Q: The target is a bacterial four helix bundle protein.

Its sequence is: MPFLALDLSLDLIRGLRPTIELLRRKSPRLRRQLEDSLAGIVQNVCEGSGRAGGDRPQLYRIGLGSLREVNGILLAAVAFGWLAEAPMAAERDRLGAILFGLQRR

The starting minibinder is: DLKEILRMLVEIYKDGSPEDKEELEDRMVDLIAATAISEGDAAKVVKEAKEVVPPSVLEKAKKKIAELEARRAELAQ

Folding the sequences together gives this model.
């Protein structure tokens, strides 16, 4: 499961590149927040999956929080009319389910 | 893999607190529905999920799939 979470988090960055480019013009602030939140998911998942020490469930909980920020930014972009729908819903739901499960173990 | 993720959630569900059980049901439902819409073959996804999740989750997922399909059809008008 941890390697799947890392793979999905990297896939999200790749798949959201068009959205990141759109936000470059529409809202540079939301673009930066989206980039920071995506990086936060990768950092916490990577540390939880491959590094020693610490409370691994806490790292996955922080990663889940960063994913919730990504979801909120995408919903905001839809509400502003910049996107017809929030992209990669199945991947975001899969990652959220995995992180929820990992933080409860 | 959809079934692998669902199996993990079901295992946590069996021993979860009431708060965790509610969120787990919602997550399983959302995951099944989003996968069905994304793959475009809801019958296949529902059949796979039936092997793993409780019947109550499956019925909620079918309802959500129908809602999402109806909403997309309405927006296409």
């Amino acid at each position: 499961m941890p390697f799947l979470a890392l793979d999905l988090s990297l896939d999200l960055i790749r798949g959201l590149r068009p959205t990141i480019e759109l936000l470059r013009r529409k809202s540079p602030r939301l673009r930066r927040q989206l980039e920071d939140s995506l990086a936060g998911i990768v950092q916490n998942v990577c540390e939880g999956s491959g590094r020693a020490g610490g409370d691994r469930p806490q790292l996955y909980r922080i990663g889940l929080g960063s994913l919730r920020e990504v979801n909120g930014i995408l919903l905001a972009a839809v509400a502003f009319g910049w996107l017809a729908e929030a992209p990669m819903a199945a991947e975001r739901d899969r990652l959220g389910a995995i992180l929820f499960g990992l933080q409860r173990r | 893999d959809l079934k692998e993720i669902l199996r993990m959630l079901v295992e946590i569900y069996k021993d979860g607190s009431p708060e965790d059980k509610e969120e787990l049901e919602d997550r399983m439902v959302d995951l099944i529905a989003a996968t069905a819409i994304s793959e475009g073959d809801a019958a296949k996804v529902v059949k796979e999920a039936k092997e793993v999740v409780p019947p109550s989750v499956l019925e909620k997922a079918k309802k959500k799939i129908a809602e999402l399909e109806a909403r997309r059809a309405e927006l296409a008008q």

A: Every structure described here, and every gain, loss or lack of change, is a computational estimate rather than a measurement.

Q: The first round is M8Q. In the binder's first helix, M8 lies against target M1, I98, G101 and R105. What does glutamine do there?

A: It ranks worse than the start, which remains the running best. The variant cannot be placed reliably on the target, so its contacts are unknown. A polar amide is probably a poor match for the largely nonpolar patch that methionine covers.

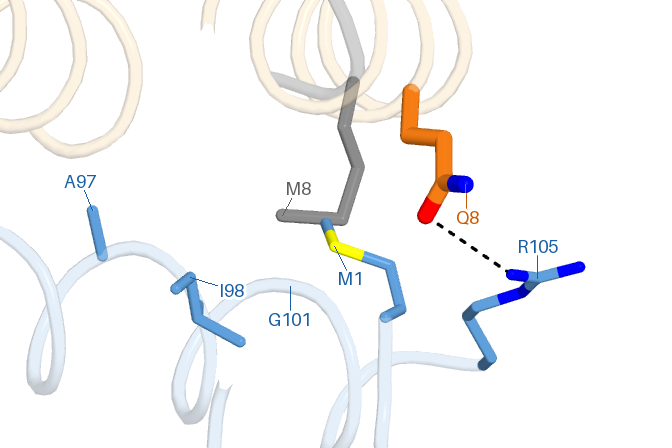
Binder M8Q near target M1, I98, G101 and R105, with the old side chain gray, the new one orange and target residues blue. The close-ups each come from a single predicted structure, whose polar contacts are dashed; the text counts only contacts that most of the models share.

Q: R27, in the binder's second helix, rests on target F100 but sits close to the positive charge of target R68. How does R27Q fare?

A: The substitution is predicted to weaken binding and is dropped. No dependable binding geometry emerges. Arginine's long side chain may contribute more against F100 than it costs in repulsion.

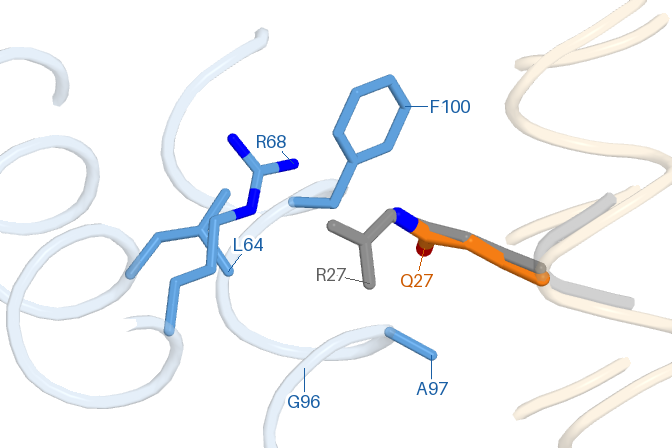
Binder R27Q with target L64, R68, G96, A97 and F100.

Q: And R27A, which leaves only a methyl group where arginine meets F100?

A: That also ranks worse than the start, so arginine stays. The variant's placement is uncertain, but neither way of removing the charge helps, which suggests that the side chain does useful work.

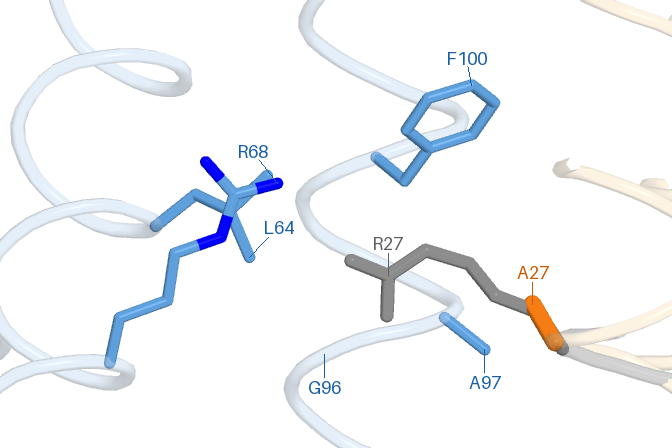
Binder R27A, overlaid on the earlier design's pose, near target R68, G96 and F100.

Q: One turn away, binder E23 forms a salt bridge with target R68 and touches target F100. What about E23V?

A: Valine is expected to reduce affinity and is not kept. There is no trustworthy model of its contacts. A short, uncharged side chain cannot pair with R68, and losing the acid may also leave the positive charges of target R68 and binder R27 less well balanced.

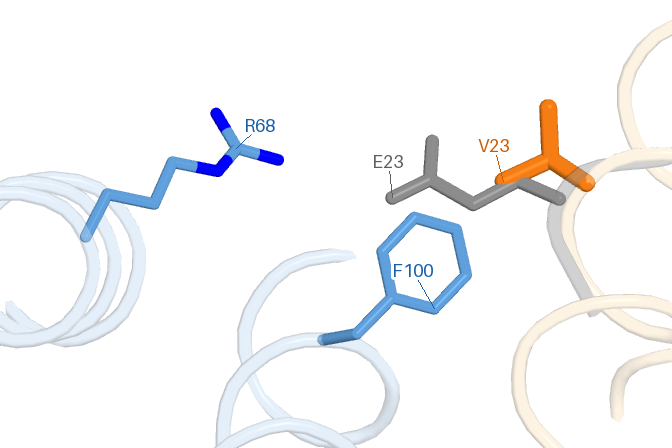
Binder E23V, overlaid on the earlier design's pose, with target R68 and F100.

Q: I5, in the binder's first helix, nestles among target M1, L4, R94 and I98. What happens with I5M?

A: It ranks worse, leaving the start as the running best. The complex is too uncertain to read contacts from. Both residues are hydrophobic, so shape may be what matters, with branched isoleucine fitting better than the longer, more flexible methionine.

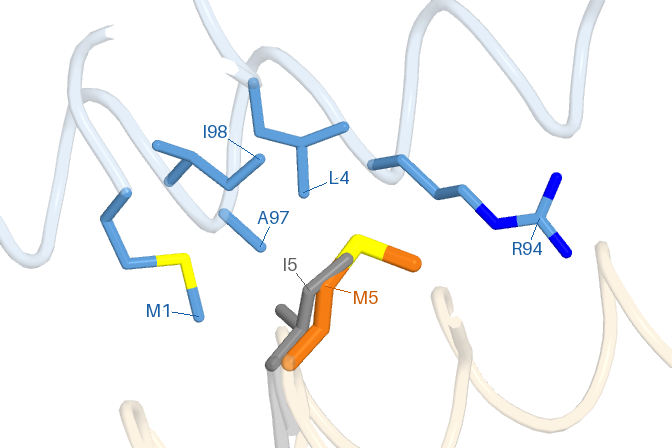
Binder I5M, overlaid on the earlier design's pose, among target M1, L4, R94 and I98.

Q: D30, in the binder's second helix, only grazes target D93. What is the effect of D30N?

A: The modelled interaction gets much stronger, and this variant becomes the running best. N30 touches D93 just as lightly, so new contacts do not explain the gain. The likely cause is electrostatic: asparagine keeps nearly the same shape while removing a negative charge beside another one.

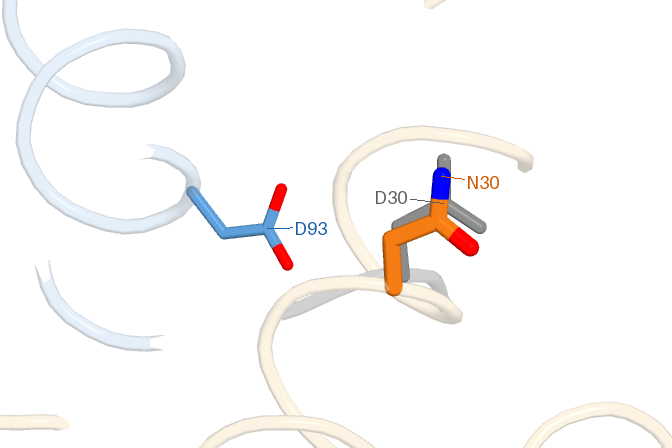
Binder D30N beside target D93.

Q: With N30 in place, what does R72S do? R72, in the binder's fourth helix, makes a salt bridge with target E85.

A: It is predicted to be damaging, so R72 is retained. Serine makes no consistent contact with the target. It is short and neutral, and the missing charge pair plausibly accounts for the decline.

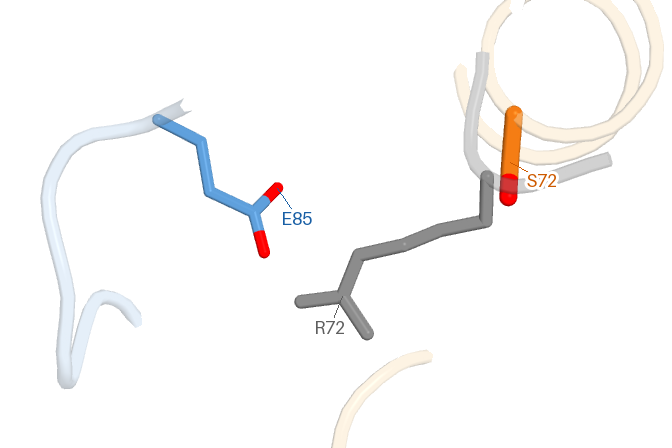
Binder R72S with target E85.

Q: L24, in the binder's second helix, leans on target F100. How does L24A compare?

A: It ranks better and joins D30N in the running best. Alanine hardly reaches F100, but binder L9, I12 and D20 all gain contact with that ring. Meanwhile, binder M8 loses target R105 and binder I12 loses target G101. The smaller residue seems to let the first two helices settle differently around F100.

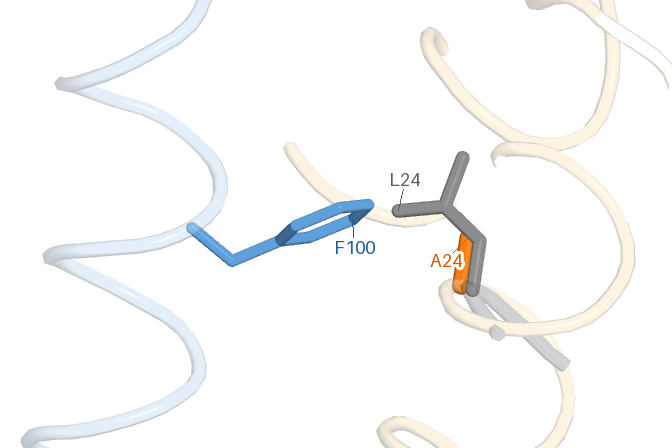
Binder L24A next to target F100.

Q: L9, in the binder's first helix, now touches target A97 and F100. What about L9D?

A: Predicted binding weakens sharply, and leucine stays. The variant has no reliable docked arrangement. Aspartate would put a charge against a methyl group and an aromatic ring, probably shedding water with nothing to compensate.

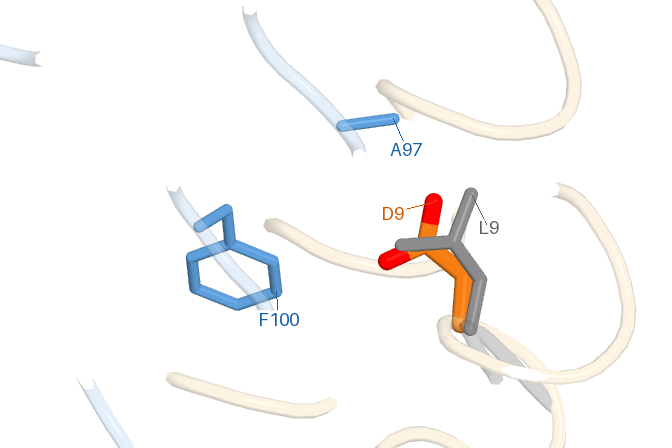
Binder L9D, overlaid on the earlier design's pose, with target A97 and F100.

Q: In the running best, binder R27 lies along target G96 and F100 and hydrogen bonds to the G96 backbone, still near target R68. What does R27L give?

A: A design that ranks far worse and is set aside. Leucine keeps the F100 contact but loses both the packing and the hydrogen bond at G96. Since glutamine and alanine also rank below arginine, its combination of reach and hydrogen bond donors appears to outweigh the nearby like charge.

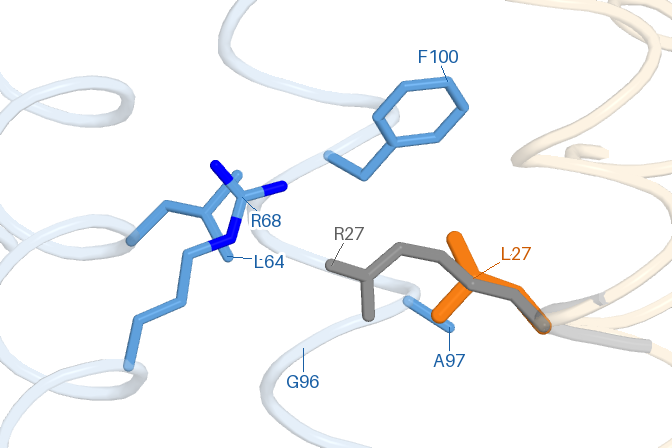
Binder R27L with target R68, G96 and F100.

Q: Further along the binder's second helix, A34 sits against target A89 and A90. How does A34S do?

A: It is expected to enhance affinity and is carried forward with D30N and L24A. Serine preserves both contacts and adds a hydrogen bond to target D93. The hydroxyl probably helps by giving that carboxylate a partner while adding little bulk.

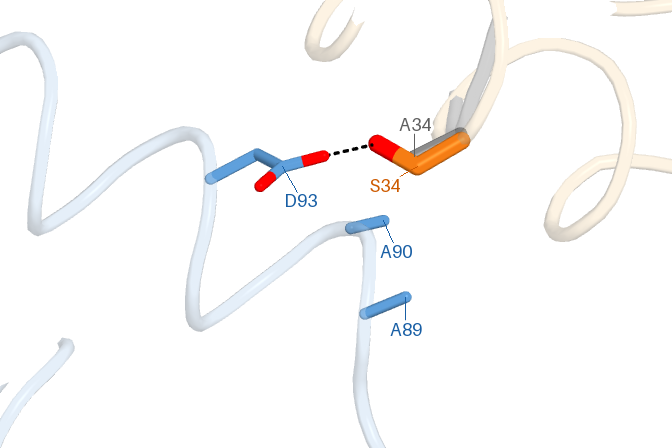
Binder A34S with target A89, A90 and D93.

Q: On the same helix, binder L31 contacts target D93 and R94. What comes of L31W?

A: The modelled interaction gets much weaker, so leucine is kept. Tryptophan still meets D93 and R94 and even hydrogen bonds to the backbone of target A90. Elsewhere, binder A24 gains contact with target F100, while binder I5 loses target M1. These changes do not clearly explain so large a drop, though the bulky ring may strain the fit between the helices.

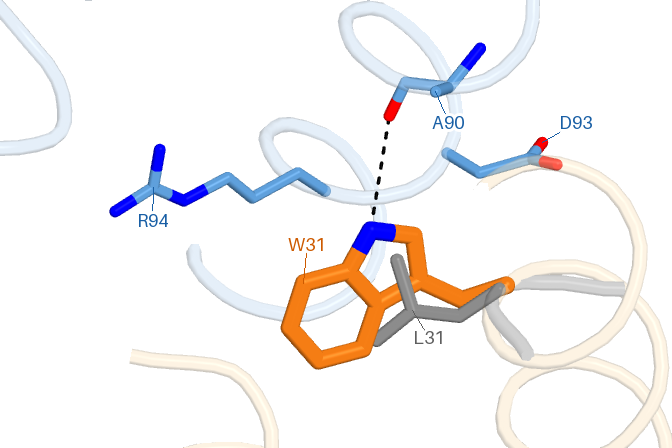
Binder L31W with target A90, D93 and R94.

Q: A66, in the binder's fourth helix, has no persistent contact with the target. What does A66E do?

A: It is predicted to be tolerated, with about the same ranking, and the running best is unchanged. Glutamate does not engage the target either, presumably because the position lies away from the interface.

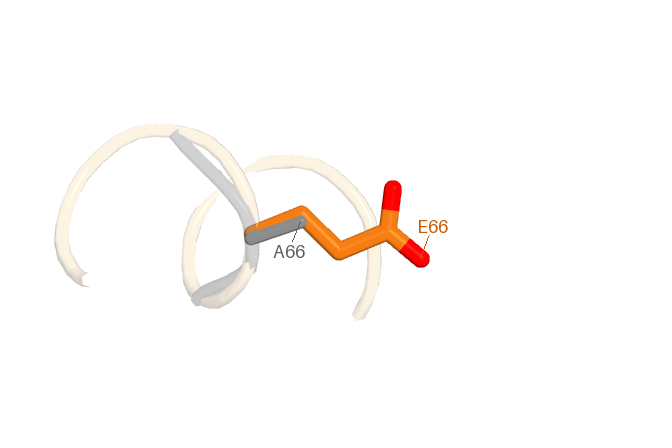
Binder A66E, with no target residue close enough to be drawn.

Q: D1, in the loop at the binder's N terminus, touches target L4 and forms a salt bridge with target R94. And D1S?

A: Predicted binding is essentially unchanged, and D1 stays. Serine has no lasting target contact, and binder I5 loses its contact with target M1. A salt bridge at a chain end may be too mobile and exposed to contribute much.

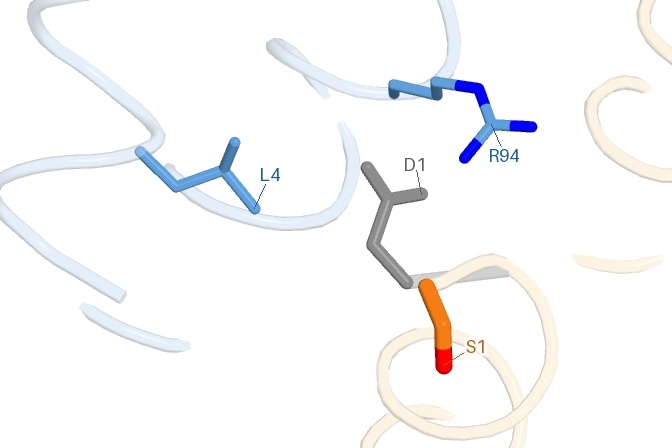
Binder D1S with target L4 and R94.

Q: T35, in the binder's second helix, just brushes target A90 and R94. How does T35I rank?

A: About level with the running best, so it is not adopted. Isoleucine makes fuller contact with R94, but that extra packing apparently adds little.

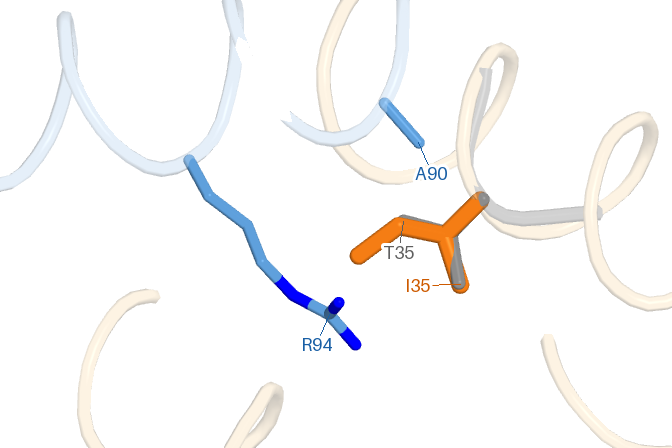
Binder T35I with target A90 and R94.

Q: D20, also in the binder's second helix, touches target F100 and pairs with the charge of target R104. What happens with D20P?

A: The modelled interaction holds about steady, and the running best keeps D20. Proline rests against R104, while binder D15 forms a new salt bridge with that arginine, which may make up for the lost one. Proline often disrupts helices, but is probably accommodated here because it falls early in this one.

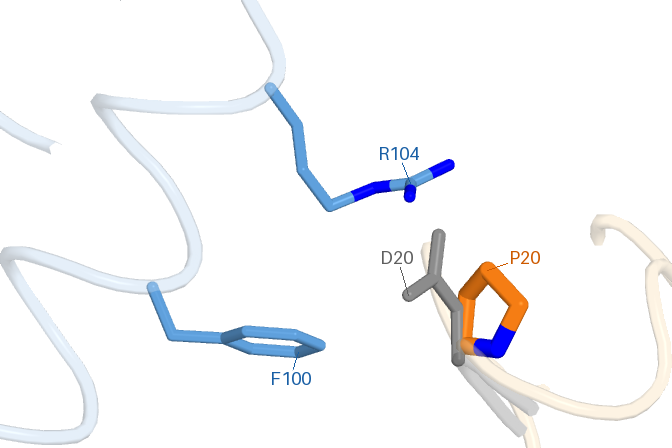
Binder D20P with target F100 and R104.

Q: Where does that leave the design?

A: The overall best carries L24A, D30N and A34S. It ranks far better than the start, and its interface is predicted with confidence.

Its sequence is: DLKEILRMLVEIYKDGSPEDKEEAEDRMVNLIASTAISEGDAAKVVKEAKEVVPPSVLEKAKKKIAELEARRAELAQ

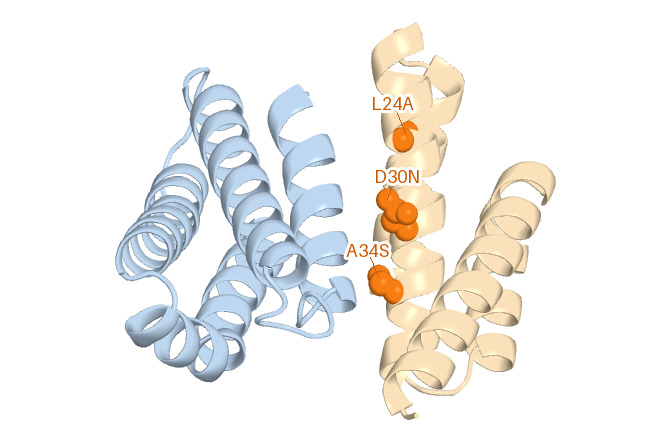
The whole final complex, with the target pale blue, the binder pale orange and the side chains of binder A24, N30 and S34 as orange spheres.

Q: What does this target want from a binder?

A: The predictions favor a hydrophobic face on the binder's first helix: I5 against target M1, R94 and I98, M8 over target G101, and L9 and I12 around target F100. A small alanine at binder position 24 is preferred to leucine, apparently letting its neighbors reach that ring.

Around this core, they favor specific polar partners: binder E23 for target R68, binder R27 for the backbone of target G96 and the F100 ring, and binder R72 for target E85. Near target D93, neutral polar residues do well, with asparagine at binder position 30 and serine at 34.

They disfavor an acid at binder position 30, polar or charged replacements at 8 and 9, methionine at 5, tryptophan in place of L31, and giving up E23, R27 or R72. The substitutions tried at binder positions 1, 20, 35 and 66 make little predicted difference.